The starting design is a 70-residue minibinder that lays its fourth strand alongside a strand of its target, a bacterial YbgC/FadM family acyl-CoA thioesterase. All structures and binding outcomes here are computed predictions, not assay results.

Target sequence: MSTPPRTAIEFRVRYAETDQMGVVYHANYLVWCEMARTELIRQRGPSYAELERDGVLLAVADVSMRFHSPARYDDPIRAESWIEEIRSRTVTFAYEILRLEDPGNAAPERLVTAQTRLIALGHDTRPRKLPPELIHALENG

Starting binder sequence: MLLEFIKIEDVTLSIYLEKDEKGNYFLIAIVEKNGEGFLHIKMVTEEEIEEEFEKMLENAEKNLEELLRR

Modelled complex:
Amino acid sequence: MSTPPRTAIEFRVRYAETDQMGVVYHANYLVWCEMARTELIRQRGPSYAELERDGVLLAVADVSMRFHSPARYDDPIRAESWIEEIRSRTVTFAYEILRLEDPGNAAPERLVTAQTRLIALGHDTRPRKLPPELIHALENG
Amino acid sequence: MLLEFIKIEDVTLSIYLEKDEKGNYFLIAIVEKNGEGFLHIKMVTEEEIEEEFEKMLENAEKNLEELLRR
């Protein structure tokens, strides 16, 4: 299958994100994935805030994450997200979190791979179909 | 709330049940060895907890075996 376009964010690991040994707490990788996903949605179509005003809430229903190598304080991070699958009520995003190297060095190191499945809910918290215009925007960029 | 904990050598497997402010339940599995590992989270209804826990535990045990072989 073709490789879907990736959206990325870049930042350095903050001290508050790490434990005593300077290693990132697992929960912070979820935050990084959420930040990358939010940027992807913003670039493709209506913002997350606009979706909520229109009665569409996207809630995380499933997370699968693999930790290949830990991130540490002050590491330069690239967090990438892309659309893996769109169904009638759900969207699955995939992620890759990389530690960047200095310019001229070897390829970035893979730290984390992940997927999240989001389910569309109405304000009554019941599952609903994704709006067709959202599906179109996510599919066609 | 911790539902399961297994430690063999330097590999740990933990499964938690959590509830958010809206009343949704989440099962969370963590299997790790020295900074490598797996995390799974699944939103479940109260009625689904037992069945989904057993599925999550089976998957987590496979991940634990994989890490033990490394």
């Amino acid at each position: 299958m073709s490789t879907p376009p990736r959206t990325a964010i870049e930042f350095r690991v903050r001290y508050a994100e790490t434990d005593q040994m300077g290693v990132v707490y697992h929960a912070n990788y979820l935050v990084w994935c959420e930040m990358a996903r939010t940027e992807l949605i913003r670039q493709r179509g209506p913002s997350y805030a606009e979706l909520e005003r229109d009665g569409v809430l996207l809630a995380v229903a499933d997370v699968s994450m693999r930790f290949h190598s830990p991130a540490r304080y002050d590491d330069p991070i690239r967090a990438e997200s892309w659309i893996e699958e769109i169904r009638s009520r759900t969207v699955t995003f995939a992620y890759e979190i990389l530690r960047l190297e200095d310019p001229g060095n070897a390829a970035p190191e893979r730290l984390v791979t992940a997927q999240t499945r989001l389910i569309a809910l109405g304000h009554d918290t019941r599952p609903r179909k994704l709006p067709p215009e959202l599906i179109h925007a996510l599919e066609n960029g | 709330m911790l539902l399961e904990f297994i430690k063999i050598e330097d590999v740990t497997l933990s499964i938690y049940l959590e509830k958010d402010e809206k009343g949704n339940y989440f099962l969370i599995a963590i299997v790790e060895k020295n900074g490598e590992g797996f995390l799974h989270i699944k939103m479940v209804t109260e009625e689904e907890i037992e069945e989904e826990f057993e599925k999550m535990l089976e998957n987590a045990e496979k991940n634990l075996e994989e890490l033990l072989r490394r």

Binder residues G37, L39, I41 and M43 form backbone hydrogen bonds with target F67, M65, V63 and A61, respectively, joining the two sheets. The last three also pack against their partners, and L39 reaches target L30 and F67 too. On the strand's other face, binder F38 rests on target R66, H40 hydrogen-bonds to target S64, and K42 forms a salt bridge with target D62, near the like-charged R117. From the binder's helix, E66 pairs with target R66.

Each candidate mutates the best binder so far, called the reference.

## Candidate 1

F26M/E32R/F38Y/K42R changes F26 and E32, which graze target V60 and H26, and F38 and K42, the partners of target R66 and D62. For this binder, the set is predicted to be about binding-neutral, so the reference stays. Y38 and R42 keep those partners, plausibly because ring and charge are conserved. Binder E66 loses its salt bridge at no evident net cost.

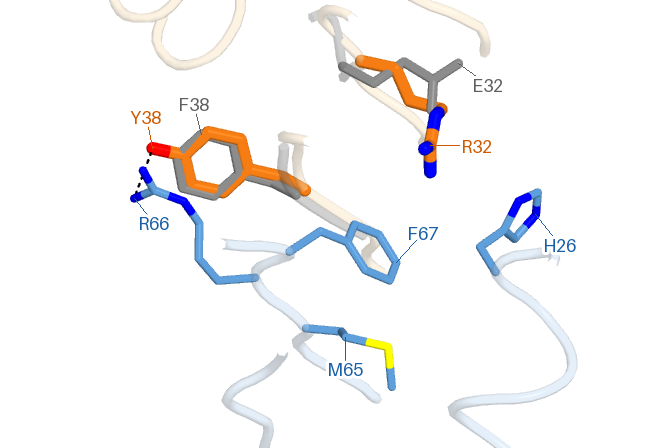
F38Y and E32R near target H26, R66 and F67, with old side chains gray, new ones orange and target residues blue. Each close-up shows one of several predicted models, with close polar atoms joined by dashes; a bond that most other predictions lack is treated as absent in the text.

## Candidate 2

In K22Y/I30L/E32D/E66D, the old K22 has no stable contact, I30 and E32 brush target H26, and E66 pairs with target R66. With these mutations, the binder likely ranks above the reference, and it becomes the new one. Binder L30 and D32 both pack against target H26, and D32 hydrogen-bonds to it, while Y22 and D66 make no lasting contact. Engaging the histidine probably outweighs the lost salt bridge, though no mutation is isolated.

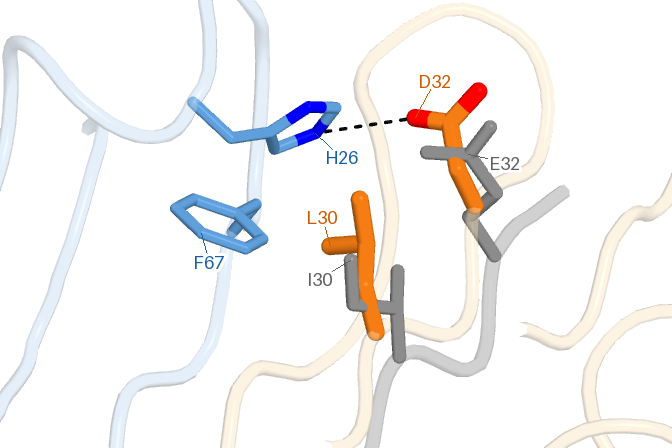
E32D and I30L beside target H26 and F67.

## Candidate 3

L30E/G35N/E36D/I41V alters binder L30 on target H26, I41 on target V63, and G35 and E36, both skimming target F67. This variant's binding is assessed as far weaker than the reference's in the prediction, and it is dropped. D36 gains a salt bridge to target R66 and V41 keeps its contacts, but binder E30 and D32 both let go of target H26, a likely source of the loss.

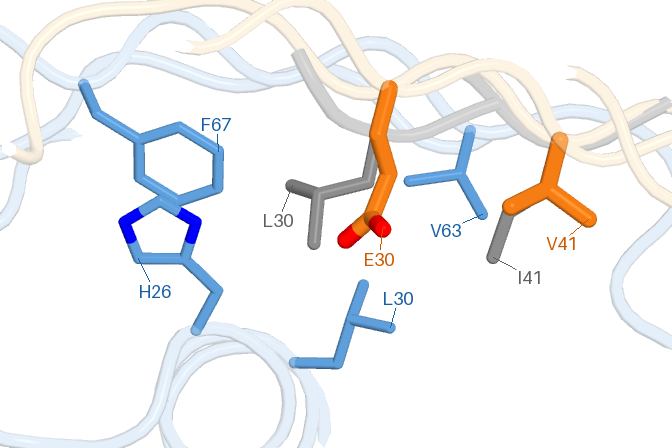
I41V and L30E with target H26, L30, V63 and F67.

## Candidate 4

L30N/M43I replaces side chains resting on target H26 and A61. Next to the reference, this variant is predicted to bind worse and is set aside. N30 hydrogen-bonds to the histidine and I43 retains the alanine contact. New hydrogen bonds appear elsewhere, but binder K42 loses its salt bridge. The polar gains may not repay that loss and the reduced packing.

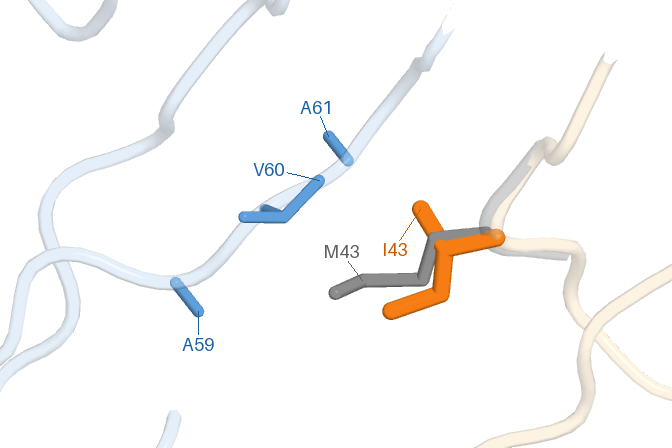
M43I beside target A59, V60 and A61.

## Candidate 5

G35S/E36Y/G37L/M43E changes the loosely engaged G35 and E36, plus G37 and M43, backbone partners of target F67 and A61. In this variant, the binder's modelled hold is far weaker, and the reference stands. No reliable pose emerges. Bulk at 37 or charge at 43 could disturb the strand pairing, but this is conjecture.

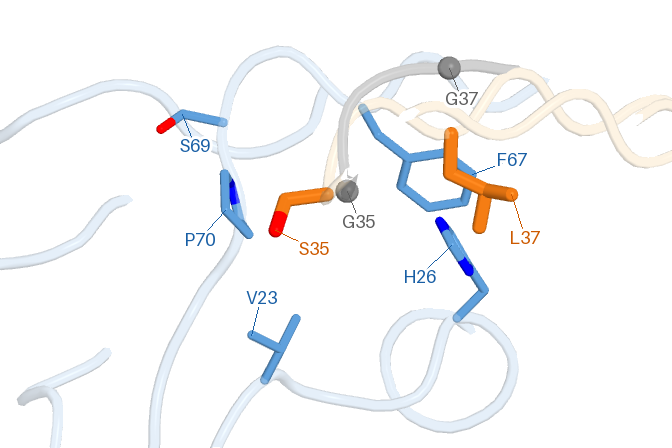
G37L and G35S overlaid on the reference pose, near target V23, H26, F67 and P70.

## Candidate 6

F26L/E36M/G37N/I41P alters two marginal contacts, F26 and E36, along with G37 and I41, which pair with target F67 and V63. Relative to the reference, it makes the predicted interaction far weaker and is discarded. The binder cannot be placed with confidence. Proline is a natural suspect, since it lacks the backbone NH that strand pairing uses.

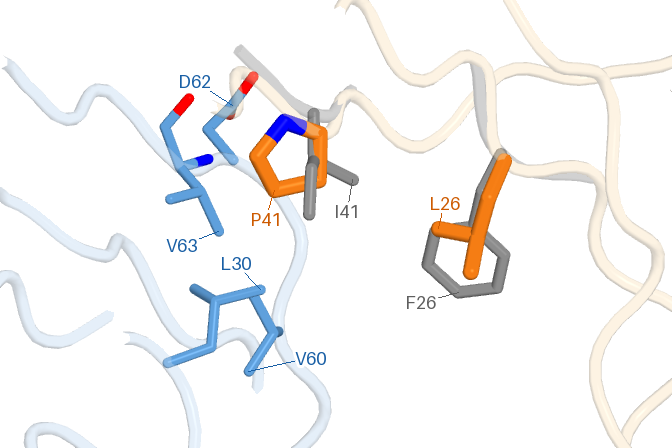
I41P and F26L overlaid on the reference pose, with target L30, V60, D62 and V63.

## Candidate 7

F38A/K42R removes the ring lying on target R66 and swaps the cation facing target D62. For this binder, the pair is computed to be roughly binding-neutral and is not kept. A38 only grazes the target, while R42 preserves the salt bridge. The ring therefore seems dispensable: a visible contact need not contribute much.

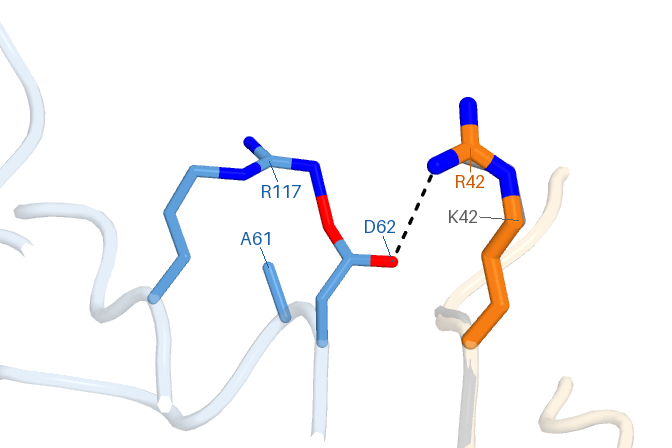
K42R with target A61, D62 and R117.

## Candidate 8

L30E/N34A/E36D/K42L changes the binder's L30 on target H26, its K42 paired with target D62, and N34 and E36, which lightly touch target P70 and F67/H68. With these mutations, the binder likely ranks far below the reference, which stays. E30 hydrogen-bonds to the histidine, but binder D32 loses hold of it, and L42 meets the target's aspartate without a countercharge. Both losses may matter, and neighbouring acids at binder 30 and 32 may repel each other.

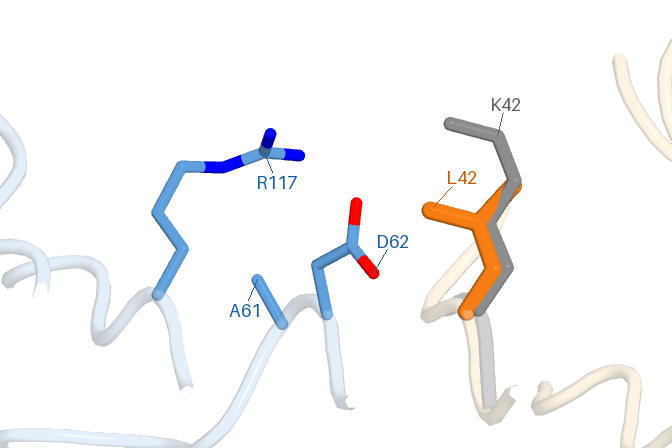
K42L with target A61, D62 and R117.

## Candidate 9

In F26Q/G35H, the old F26 brushes target V60, and loop residue G35 skims target H26, F67, S69 and P70. This variant's computed binding is stronger than that of the reference, which it replaces. Q26 remains marginal, whereas H35 packs against target V23 and P70, plausibly filling space that glycine leaves empty. Elsewhere, binder Y22 now settles onto target L57 and A59, which may also contribute.

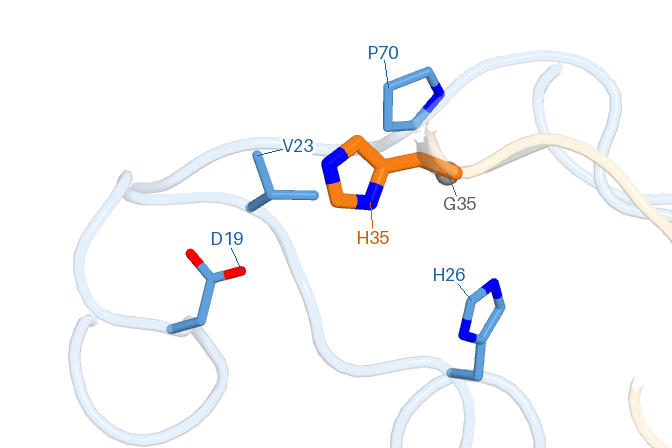
G35H among target D19, V23, H26 and P70.

## Candidate 10

Y22S/I41V shrinks the tyrosine on target L57 and A59 and the isoleucine on target V63. Next to the reference, this variant is expected to bind worse and is not kept. V41 retains its hydrogen bonding and packing, while S22 has no stable contact. Losing the ring's cover over a hydrophobic patch is the likelier cause.

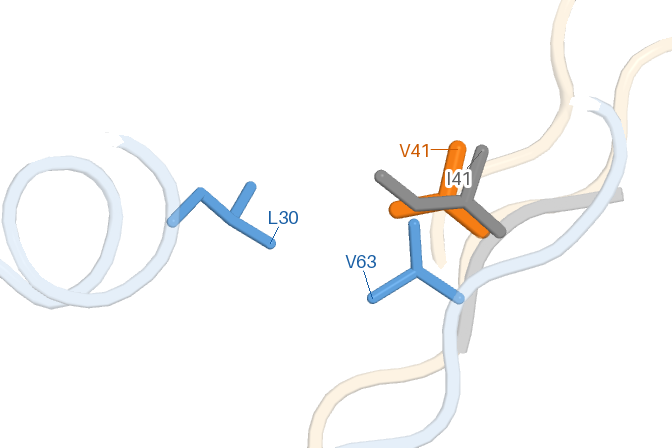
I41V beside target L30 and V63.

## Candidate 11

G37A/L39F enlarges G37, paired with target F67, and L39, nestled among target L30, M65 and F67. The binder's predicted hold is far weaker in this variant, so the reference stays. The backbone bonds survive, but the pose shifts: F39 misses target L30, and binder Y22 and L30 lose their packing. Extra bulk here probably levers the binder away from its other contacts.

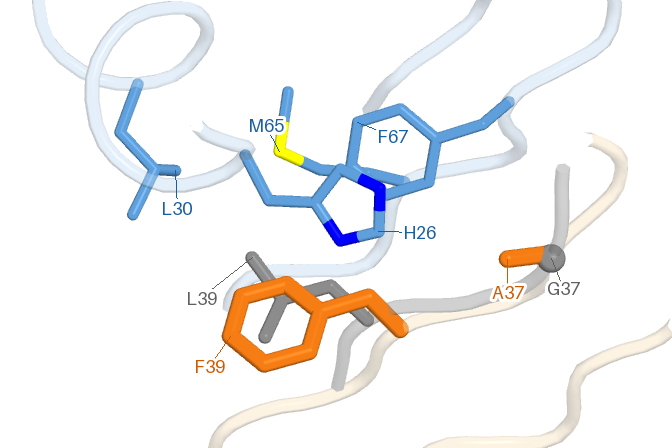
L39F and G37A with target H26, L30, M65 and F67.

## Candidate 12

D32L/E36D changes the aspartate bonded to target H26 and the glutamate that now rests on target H68. Relative to the reference, it makes the modelled interaction far weaker and is dropped. There is no dependable pose to inspect. A leucine side chain cannot hydrogen-bond to histidine, which suggests a cause, although shortening residue 36 may share the blame.

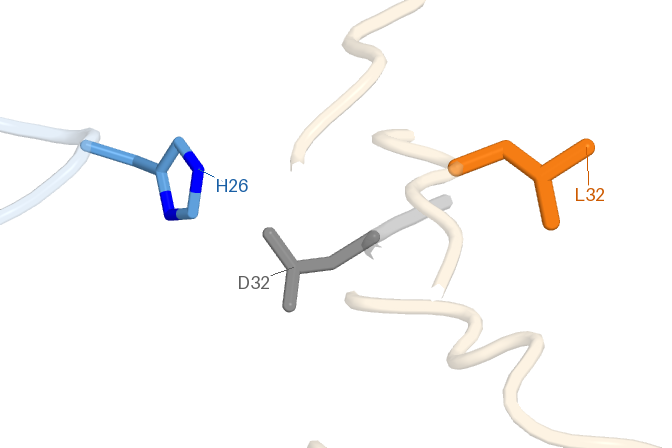
D32L overlaid on the reference pose, beside target H26.

## Candidate 13

Y22E/F38I replaces the rings lying on target L57/A59 and R66. For this binder, the pair is predicted to hinder binding greatly and is rejected. I38 still packs against the arginine, but E22 leaves its patch, and binder D32 loses its hydrogen bond to target H26. A carboxylate presumably suits that nonpolar patch poorly.

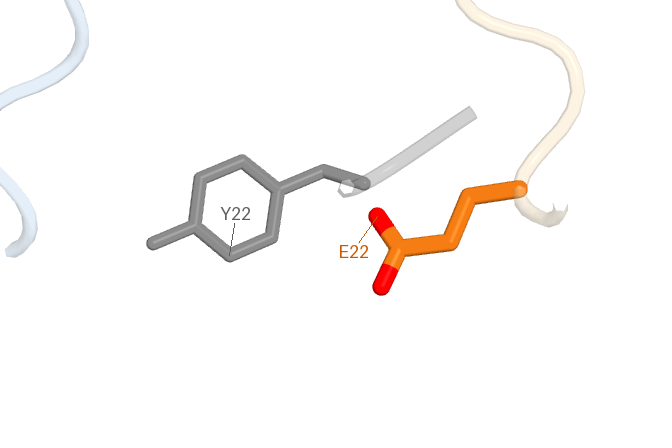
Y22E, with the reference binder overlaid on the new pose.

## Candidate 14

In Y25P/Q26E/L30I/N59Q, binder L30 packs against target H26, Q26 grazes target V60, and Y25 and N59 lack stable contacts. With these mutations, the binder likely ranks alongside the reference, which is retained. I30 only brushes the histidine, and the other three make no lasting contact. Close packing at 30 may be optional provided the residue stays hydrophobic.

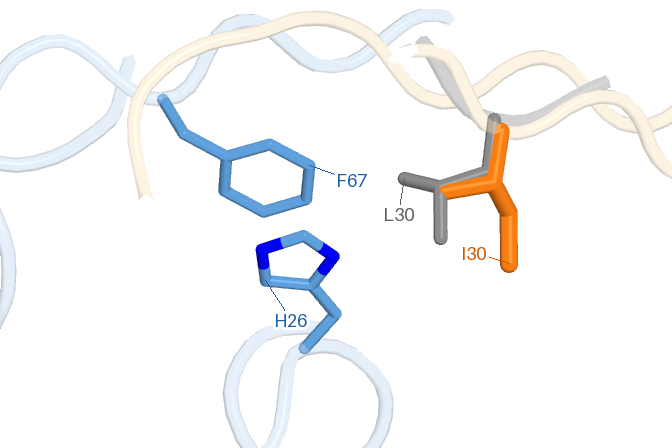
L30I beside target H26 and F67.

## Candidate 15

Y22V/N24D changes the tyrosine on target L57 and A59 and an asparagine just reaching target L121. This variant's predicted binding is weaker than the reference's, so it is set aside. Neither new residue holds a contact, and binder D32 loses its hydrogen bond to target H26. Valine is hydrophobic but probably too short to stand in for the ring.

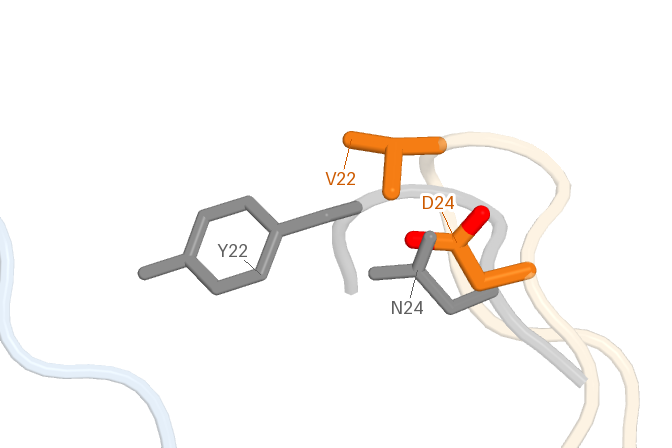
Y22V and N24D, with the reference binder overlaid on the new pose.

## Candidate 16

N24I/E61K alters that same asparagine near target L121 and a helix glutamate with no stable contact. Next to the reference, this variant is predicted to bind better, and both mutations are carried forward. I24 lightly touches target L121 and T125, while K61 stays uninvolved. A nonpolar residue may suit the neighbouring leucine, but these contacts do not really explain the gain.

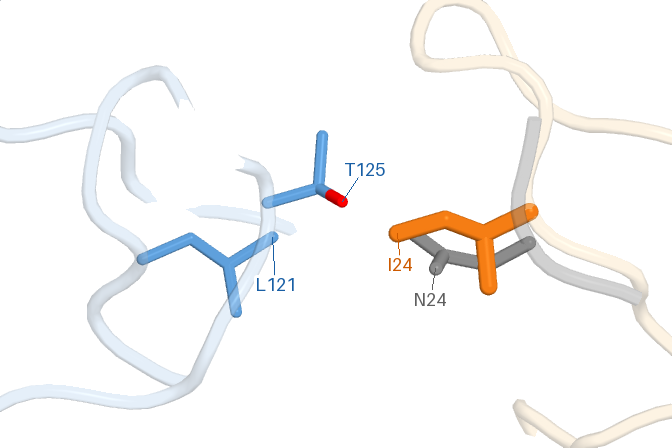
N24I near target L121 and T125.

## Candidate 17

E36V/F38D replaces the residues resting on target H68 and R66. In this variant, the binder's computed hold is essentially unchanged, and the reference stays. Both new side chains merely graze the target, and D38 forms no salt bridge with the arginine. Neither original packing contact appears essential.

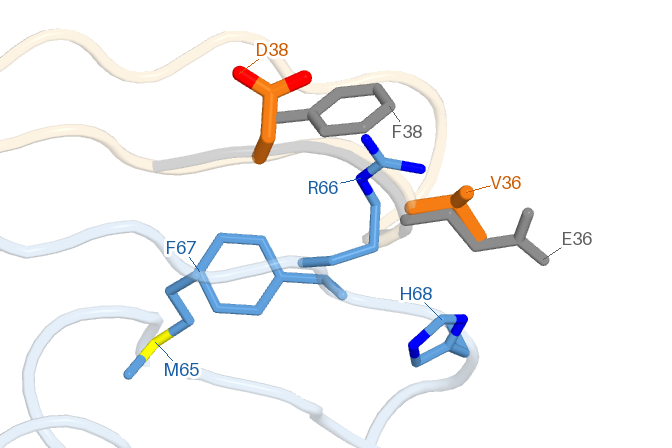
F38D and E36V along target M65, R66, F67 and H68.

## The overall picture

The best design is candidate 16, carrying K22Y/N24I/F26Q/I30L/E32D/G35H/E61K/E66D. It is predicted to bind far better than the start, with a confidently modelled interface.

Final binder sequence: MLLEFIKIEDVTLSIYLEKDEYGIYQLIALVDKNHEGFLHIKMVTEEEIEEEFEKMLENAKKNLEDLLRR

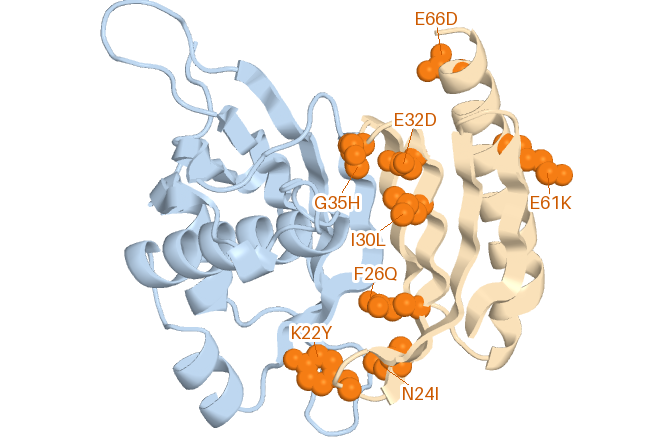
The final complex, with the target pale blue, the binder pale orange and side chains that differ from the start as orange spheres.

The predictions favor a binder strand paired with the target's A61–F67 stretch, with glycine at 37, leucine at 39 and nonpolar residues at 41 and 43. Binder position 42 accepts lysine or arginine opposite target D62, while 38 tolerates aromatic, small and acidic side chains.

Around this strand, they favor tyrosine at binder 22 over target L57 and A59, histidine at 35 against target V23 and P70, and an aliphatic residue at 30 with aspartate at 32 beside target H26. Isoleucine at binder 24 and lysine at 61 are favored as a pair, for unclear reasons.

They disfavor binders with added bulk at 37 and 39, proline at 41, polar residues at 30, leucine at 32, aspartate at 36, or small or acidic residues at 22. Because every candidate combines mutations, these single-position preferences remain inferences.